The target is a YlxR domain-containing protein from Nocardiaceae, and the binder is an antibody Fv.

Target sequence: MAAVEWTQAQHEPPVSTRSVRVEVPPSGPVRTCVGCRKRELAADLLRVVAHSSDEGGVAIVPDPRHRLPGRGAWLHPVQACLSTAERRRAFGRALRVSGKLDISALEHYIENRHEHS

Starting design: VH: EVQLVQSGAEVKKPGSSVKVSCKASGGSFINGGYSWVRQAPGQGLEWMGGIIPLLEITNYAQKFQGRVTITADESTSTAYMELSSLRSEDTAVYYCARSEDFSSFDILSWGQGTLVTVSS VL: NFMLTQPHSVSESPGKTVTISCTRSSGSIRDGDVYWYQQRPGSAPTTVIYRGSNRPSGVPDRFSGSIDSSSNSASLTISGLKTEDEADYYCQSNDRKRLVVVFGGGTKLTVL

This is the structural model for those sequences.
């Protein structure tokens, strides 16, 4: 057992002698995906926010650059989590908004992201 | 109050590509939505597509899907439209247009237009 | 997708009032904002009405926009017609669910 542990440390280059780094907890804030409810690093999720249009409706828009003000919710940027969040009405609860919510910009963002990957 | 200044006229051969620029000034580039609209001689206005840089959203009219690429460069406050596989029927004036609402393609401001002529 | 239908041309005398219609083919005219653009020959379009009835700064108050849900249409009304109003006029709306923009075919206004 001791030889295995030392072998791992010796086997890895100086970069991976950062066995401390391999064992270091995830870096950065942790958030819950409102779709699947799994906890992830915020860097692995898409932030979304509510935006009120001049028409009086409320849209749920992607905030990939984290530049929009207000309350945020977090979502895996995949159709499965988007569909689950919509079905569960999770955006209204997480963002504390009510009424009919327009998710078209968010839906489009997620669809186009897969087209470019 | 945002001013849109487009690149100059171009003459192109069939099968080539053109890239038109649209520089925004006098406001926040990133907080706007940007559309490209063309007008063939004697014809009406035709929306080609748009970009909302802040949301990282781009969309194209179905007619141009696969031939048009719209991009934005925040560091230069410039939107671009590239149209490939040019044909003579692509001869038109190409306009950029700007919305002040980053969640829509509402058009409040127009660029001066860029004439693209496609001829042999 | 939907279409916006405008009359091809309208004409009216100076000082009179003209109305240019813009009819949406499917879905409600209220499902998107409606915009109106004026285009004089050789010039870029300019916005004269935004979000159904609002005027940008510098547009005379004789230009007005309205929405009629029962006919599924929008209208641009120009009162006190002047010869400088002679231009092409385009309506535009959007399909927010598909993130697309649709223009009407345009209306040539002649002031005689």
């Amino acid at each position: 057992m001791a030889a295995v542990e030392w072998t791992q440390a010796q086997h890895e280059p100086p970069v991976s002698t950062r066995s401390v780094r391999v064992e270091v907890p995830p870096s950065g804030p942790v958030r819950t995906c409102v779709g699947c409810r799994k906890r992830e690093l915020a860097a692995d999720l898409l932030r979304v926010v509510a935006h009120s249009s001049d028409e009086g409706g409320v849209a749920i828009v992607p905030d990939p650059r984290h530049r929009l003000p207000g309350r945020g919710a977090w979502l895996h940027p995949v159709q499965a989590c988007l569909s689950t969040a919509e079905r569960r009405r999770a955006f209204g609860r997480a963002l504390r908004v009510s009424g009919k919510l327009d998710i078209s910009a968010l839906e489009h963002y997620i669809e186009n992201r897969h087209e470019h990957s | 109050e945002v001013q849109l200044v487009q690149s100059g006229a171009e003459v192109k051969k069939p099968g080539s590509s053109v890239k038109v620029s649209c520089k925004a000034s006098g406001g926040s580039f990133i907080n706007g939505g940007y559309s490209w609209v063309r007008q063939a001689p004697g014809q009406g206005l035709e929306w080609m597509g748009g970009i909302i840089p802040l949301l990282e959203i781009t969309n194209y009219a179905q007619k141009f899907q696969g031939r048009v690429t719209i991009t934005a460069d925040e560091s230069t406050s410039t939107a671009y439209m590239e149209l490939s596989s040019l044909r003579s029927e692509d001869t038109a004036v190409y306009y950029c247009a700007r919305s002040e609402d980053f969640s829509s393609f509402d058009i409040l401001s127009w660029g001066q237009g860029t004439l693209v002529t496609v001829s042999s | 997708n939907f279409m916006l239908t405008q009359p091809h041309s309208v004409s009216e005398s100076p000082g009179k009032t003209v109305t240019i219609s813009c009819t949406r083919s499917s879905g409600s005219i209220r499902d998107g904002d409606v915009y109106w653009y004026q285009q004089r020959p050789g010039s870029a379009p300019t916005t004269v009405i935004y979000r159904g009835s609002n005027r940008p700064s510098g547009v005379p108050d004789r230009f007005s926009g309205s929405i009629d849900s029962s006919s599924n249409s929008a209208s641009l009304t120009i009162s006190g017609l002047k010869t400088e109003d002679e231009a092409d006029y385009y309506c535009q709306s959007n399909d927010r669910k598909r993130l697309v923009v649709v223009f009407g075919g345009g209306t040539k206004l002649t002031v005689l």

The site includes an acidic stretch (Asp54 and Glu55, near His51), nonpolar residues (Val61, Pro62, Pro64, Leu68), the loop arginines Arg65 and Arg67, and a helix bearing Ala105, His108 and Tyr109. Target residues have no prefix, while H: and L: mark the antibody's heavy and light chains, each numbered sequentially. All structures and outcomes here are computed predictions, untested by experiment.

The first mutant changes H:Leu55 to Phe and H:Ile57 to Phe in CDR-H2. The leucine rests on Val61 and Pro62, the isoleucine on Pro62, Ala105 and Tyr109. Computed binding goes down sharply from the start. No reliable pose emerges, perhaps because the rings are too bulky for this surface.

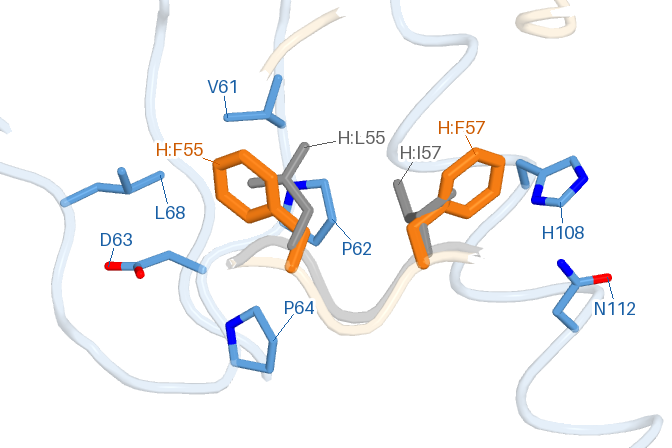
H:Leu55 to Phe and H:Ile57 to Phe, overlaid on the earlier pose near Val61 and Pro62, with old side chains gray, new ones orange and target residues blue. These views use one predicted model apiece and draw its polar contacts as dashes; some don't hold up in repeat predictions, and the text doesn't count them.

H:Ile57 to Phe is next paired with L:Leu99 to Ile, replacing side chains that meet the helix at Ala105 and Tyr109, and at His108, respectively. Predicted affinity decreases steeply, and the pose is again uncertain. Suspicion falls on the shared phenylalanine, though it is not tested alone.

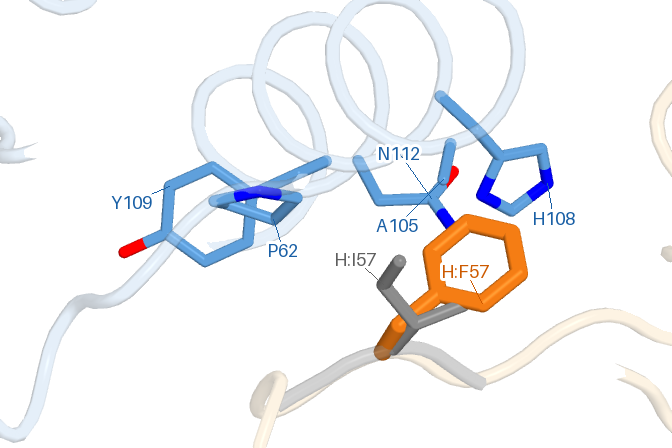
H:Ile57 to Phe, overlaid on the earlier pose near Pro62, Ala105 and Tyr109.

In CDR-H3, H:Ser104 to Thr and H:Asp106 to Asn alter residues with no lasting target contact. Computed binding goes up greatly, and both changes are kept. Neither new residue makes a steady contact, and H:Glu100 now lies near the like-charged Asp54, so contacts do not explain the gain. Shedding a negative charge near the acidic stretch may help.

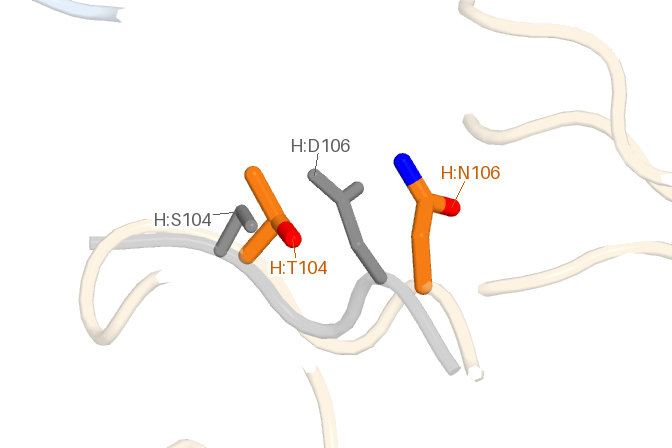
H:Ser104 to Thr and H:Asp106 to Asn, with no target residue near enough to draw.

H:Leu55 to Ile moves the branch point of the side chain lying against Val61 and Pro62. Relative to the best design so far, predicted affinity decreases. Isoleucine touches the same residues, which suggests that shape matters here as well as hydrophobicity.

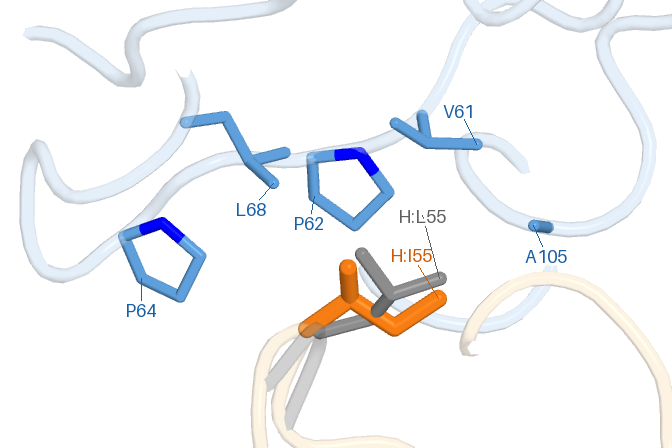
H:Leu55 to Ile beside Val61 and Pro62.

L:Asp33 to Gly, in CDR-L1, removes a carboxylate close to that of Glu55. Predicted affinity increases, making this the best design so far. Glycine only grazes Glu55, while H:Asp101 settles against Asp54 and H:Ser103 against His51, and H:Glu100 is no longer close to Asp54. Relief of charge repulsion is the likely reason.

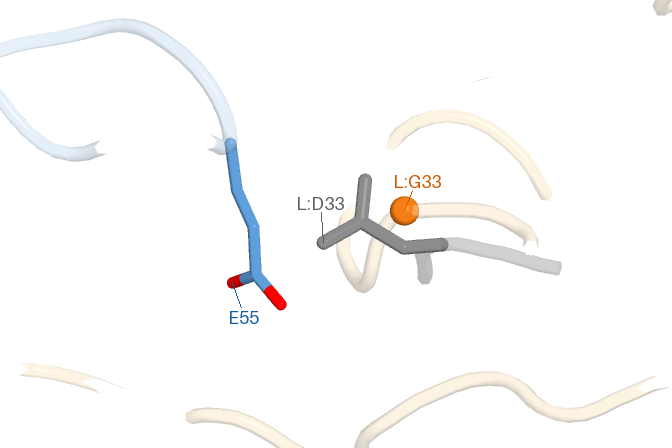
L:Asp33 to Gly beside Glu55.

The next mutant combines H:Thr58 to Pro, at a residue brushing His108 and Asn112, with L:Leu99 to Phe, at one resting on His108. There is a large decrease in predicted affinity. Proline still brushes His108, but the ring lies on Ala105. H:Leu55 loses Val61 and H:Ile57 loses Pro62 and Ala105, so either change may disturb the seating of CDR-H2.

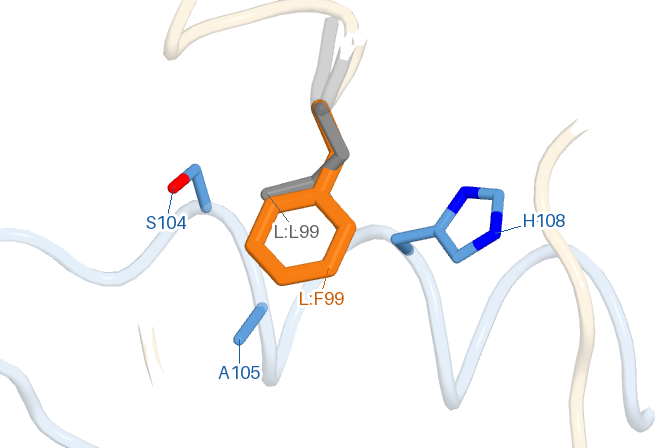
L:Leu99 to Phe near Ser104, Ala105 and His108.

H:Phe102 to Asn replaces a ring lying against His51 and Leu68, while L:Arg96 to Leu replaces the salt-bridge partner of Glu55 and Asp102. Computed binding goes far down. Asparagine hydrogen-bonds to His51 and leucine has a backbone hydrogen bond with Ser104, apparently poor compensation for the lost packing and charge pairing.

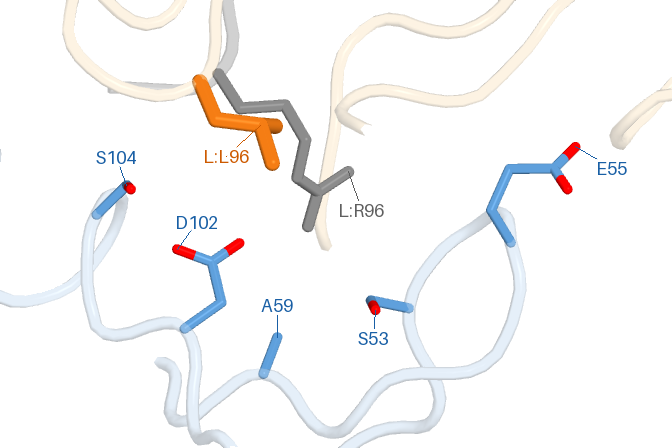
L:Arg96 to Leu near Glu55, Asp102 and Ser104.

H:Glu56 to Gln comes with H:Ile57 to Met. The glutamate lies along Pro64 and forms a salt bridge with Arg65, and the isoleucine spans Pro62, Ala105 and Tyr109. Predicted affinity decreases. Glutamine keeps the packing without the bridge, and methionine adds His108. The cost could lie in the lost charge or in methionine's flexibility.

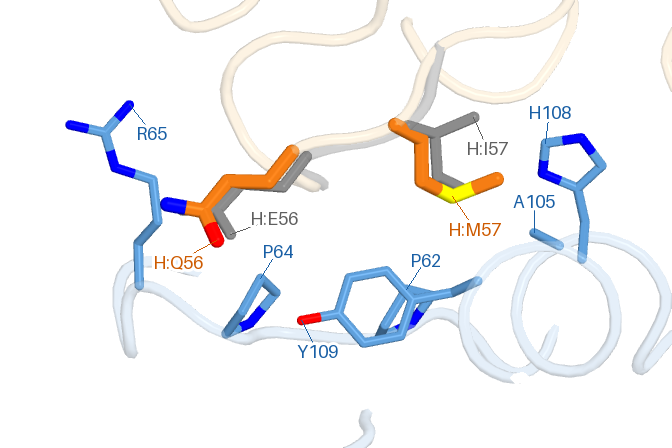
H:Glu56 to Gln and H:Ile57 to Met near Pro62, Arg65 and Tyr109.

H:Leu54 to Gly and H:Thr58 to Leu change a residue packed against Arg67 and Leu68 and another that skims the helix. Computed binding goes down. Glycine scarcely reaches Pro62 and Pro64, and the new leucine makes a backbone hydrogen bond with His108. Losing the nonpolar cover over Arg67 and Leu68 plausibly outweighs that bond.

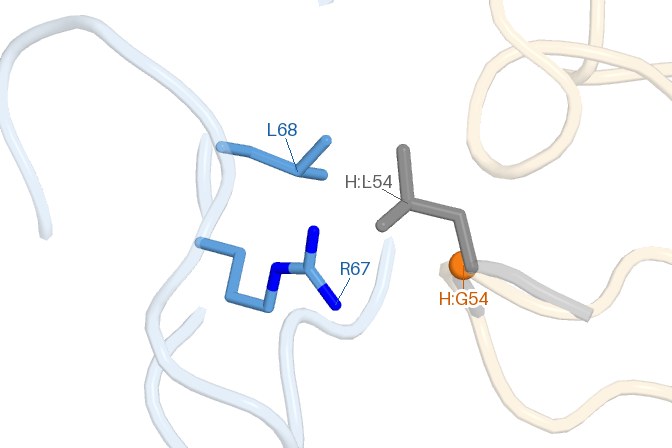
H:Leu54 to Gly beside Arg67 and Leu68.

In CDR-L3, L:Asn94 to Lys alters a residue in marginal contact with Glu55. Predicted affinity is essentially unchanged, and the change is not kept. Lysine forms salt bridges with Asp54 and Glu55, but L:Arg51 loses its own with Asp54, so one pairing may simply replace another.

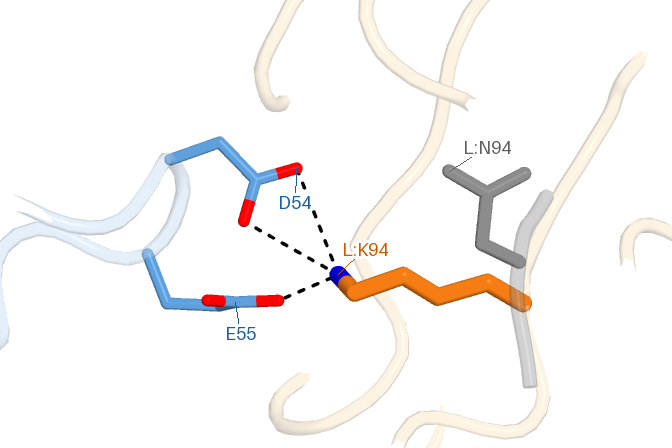
L:Asn94 to Lys beside Asp54 and Glu55.

Another mutant joins H:Asp101 to Tyr with L:Gly32 to Tyr. The aspartate hydrogen-bonds to His51 and the backbone of Asp54, whereas the glycine just reaches Glu55. Computed binding drops heavily. The tyrosines merely graze His51 and Glu55, respectively, leaving the lost hydrogen bonds as a likely cause.

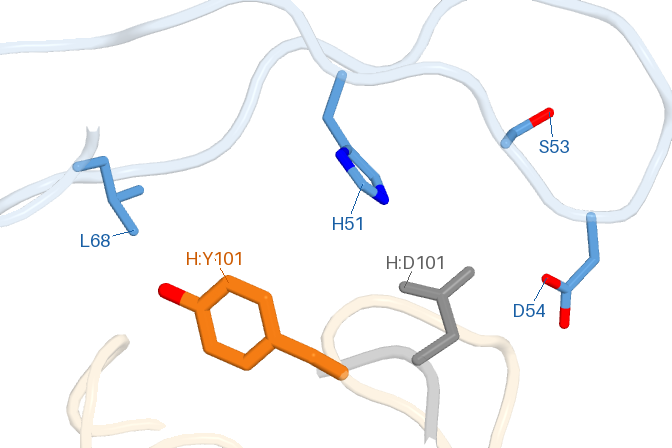
H:Asp101 to Tyr near His51, Ser53 and Asp54.

H:Thr104 to Ser and L:Gly33 to Trp affect residues that lightly touch Glu55, the threonine also brushing Ser53. The result is a decrease in predicted affinity. Serine has no stable contact, tryptophan leans on Glu55, and H:Glu100 is back near Asp54, which may restore some repulsion.

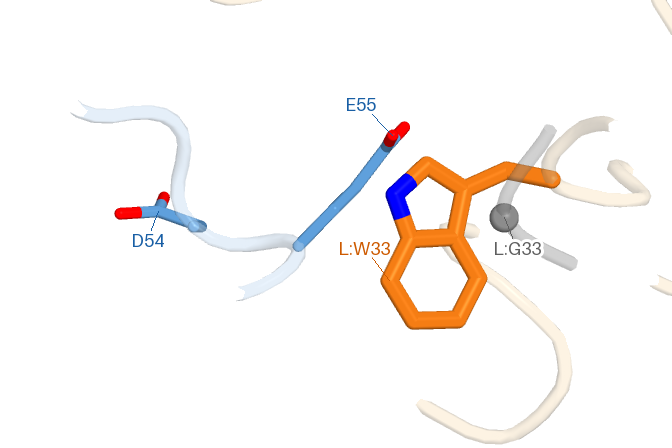
L:Gly33 to Trp beside Asp54 and Glu55.

H:Ile30 to Leu, at a CDR-H1 residue grazing Arg67, accompanies H:Leu54 to Arg, at the residue covering Arg67 and Leu68. Computed binding goes down. H:Leu30 makes no steady contact, and H:Arg54 retains only Leu68. A positive charge probably sits poorly beside Arg67.

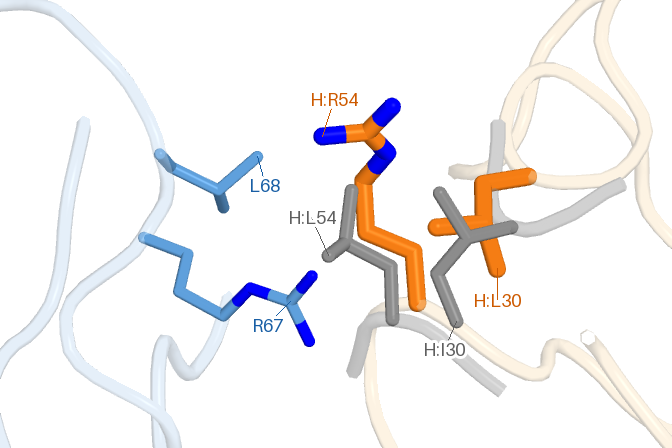
H:Leu54 to Arg and H:Ile30 to Leu near Arg67 and Leu68.

H:Leu55 to Tyr and L:Gly33 to Leu revisit the contact with Val61 and Pro62 and the light touch on Glu55. Predicted affinity decreases greatly. L:Leu33 packs against Glu55 with a backbone hydrogen bond, and tyrosine adds Ala105, but H:Ile57 loses Pro62. The ring may gain its contact by displacing a neighbor.

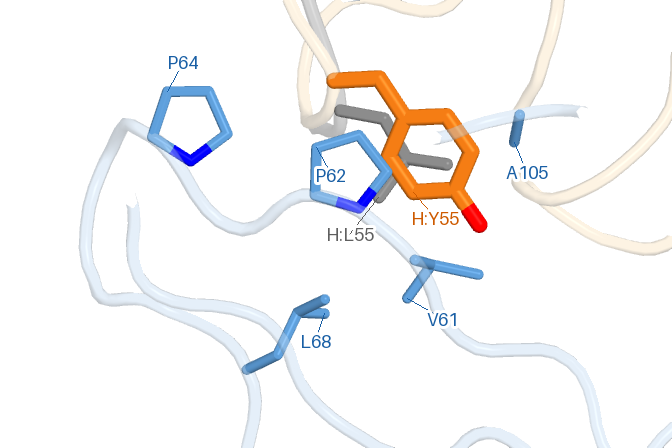
H:Leu55 to Tyr near Val61, Pro62 and Ala105.

H:Glu56 to Ile replaces the residue lying on Pro64 and salt-bridged to Arg65, and L:Asn94 to Phe replaces one skimming Glu55. Computed binding goes up, and both changes carry forward. Isoleucine packs against Pro64 and Arg65, while phenylalanine finds no steady partner. Elsewhere, H:Pro53 gains a backbone hydrogen bond to Arg65, H:Asp101 bonds to Ser53, and L:Tyr35 meets Glu55. A nonpolar side chain may suit Pro64 and the Arg65 stem better than glutamate or glutamine, though neither change is isolated.

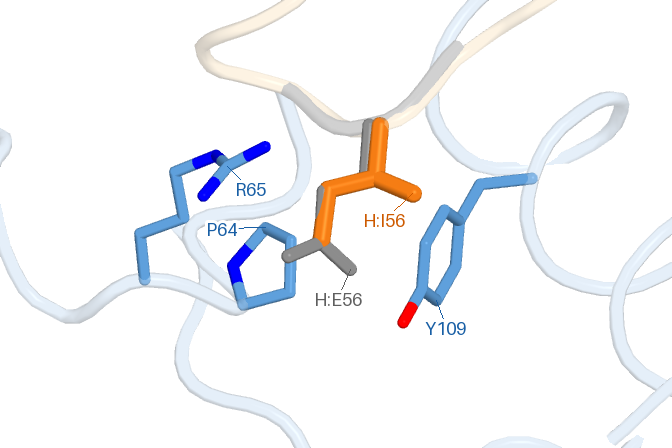
H:Glu56 to Ile near Pro64, Arg65 and Tyr109.

H:Asp101 to Tyr and H:Ser103 to Tyr replace hydrogen-bond partners of His51, the aspartate also bonding to Ser53 and the Asp54 backbone. Predicted affinity decreases sharply. H:Tyr101 rests on Asp54, and H:Tyr103 lies against His51, Ala59 and Val61 and bonds to the Ser52 backbone. H:Asn106 and L:Tyr35 lose their hydrogen bonds to Glu55, suggesting that the rings disrupt a wider polar network.

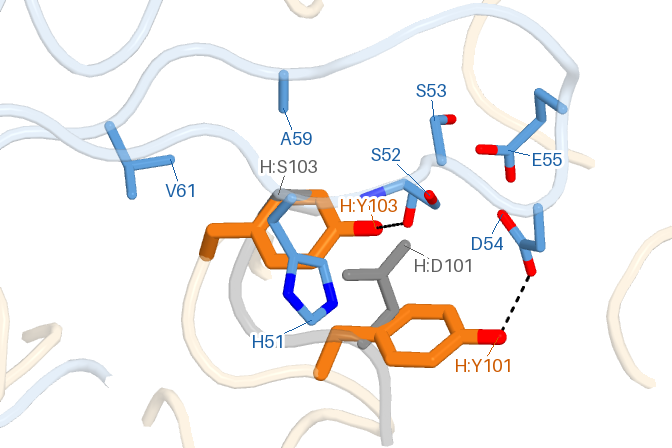
H:Asp101 to Tyr and H:Ser103 to Tyr near His51, Asp54 and Val61.

The best design overall carries H:Ile56, H:Thr104, H:Asn106, L:Gly33 and L:Phe94. Its predicted affinity is far above that of the start, and its interface is modelled with confidence.

Final design: VH: EVQLVQSGAEVKKPGSSVKVSCKASGGSFINGGYSWVRQAPGQGLEWMGGIIPLLIITNYAQKFQGRVTITADESTSTAYMELSSLRSEDTAVYYCARSEDFSTFNILSWGQGTLVTVSS VL: NFMLTQPHSVSESPGKTVTISCTRSSGSIRDGGVYWYQQRPGSAPTTVIYRGSNRPSGVPDRFSGSIDSSSNSASLTISGLKTEDEADYYCQSFDRKRLVVVFGGGTKLTVL

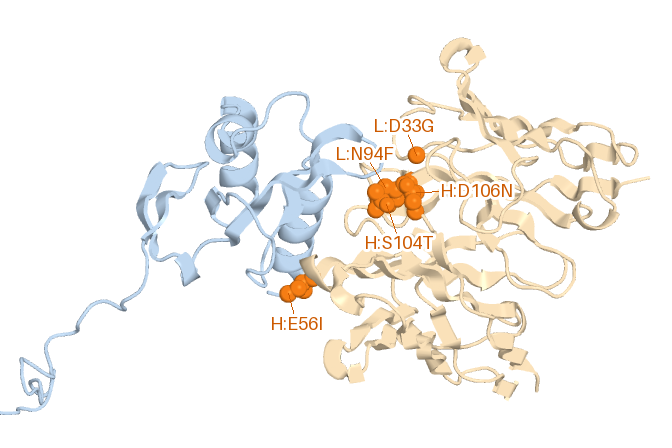
The whole final complex, with the target pale blue, the binder pale orange and side chains that differ from the start as orange spheres.

The predictions favor an aliphatic CDR-H2, with leucines at H:54 and H:55 and isoleucines at H:56 and H:57, covering the surface from Val61 to Leu68 and the adjoining helix. H:Phe102 adds a ring against His51 and Leu68, and L:Leu99 rests on the helix. Around His51 and the acidic stretch, they favor small hydrogen-bonding residues (H:Asp101, H:Ser103, H:Asn106) and glycine at L:33. L:Arg96 pairs with Asp102, and H:Glu74, never varied, with Arg67.

The predictions argue against isoleucine at H:55 and aspartate at L:33. Less directly, because the evidence comes from paired changes, they disfavor aromatic rings at H:55, H:57 and H:101, and glycine or arginine at H:54. New contacts appear to offer little when they displace existing ones.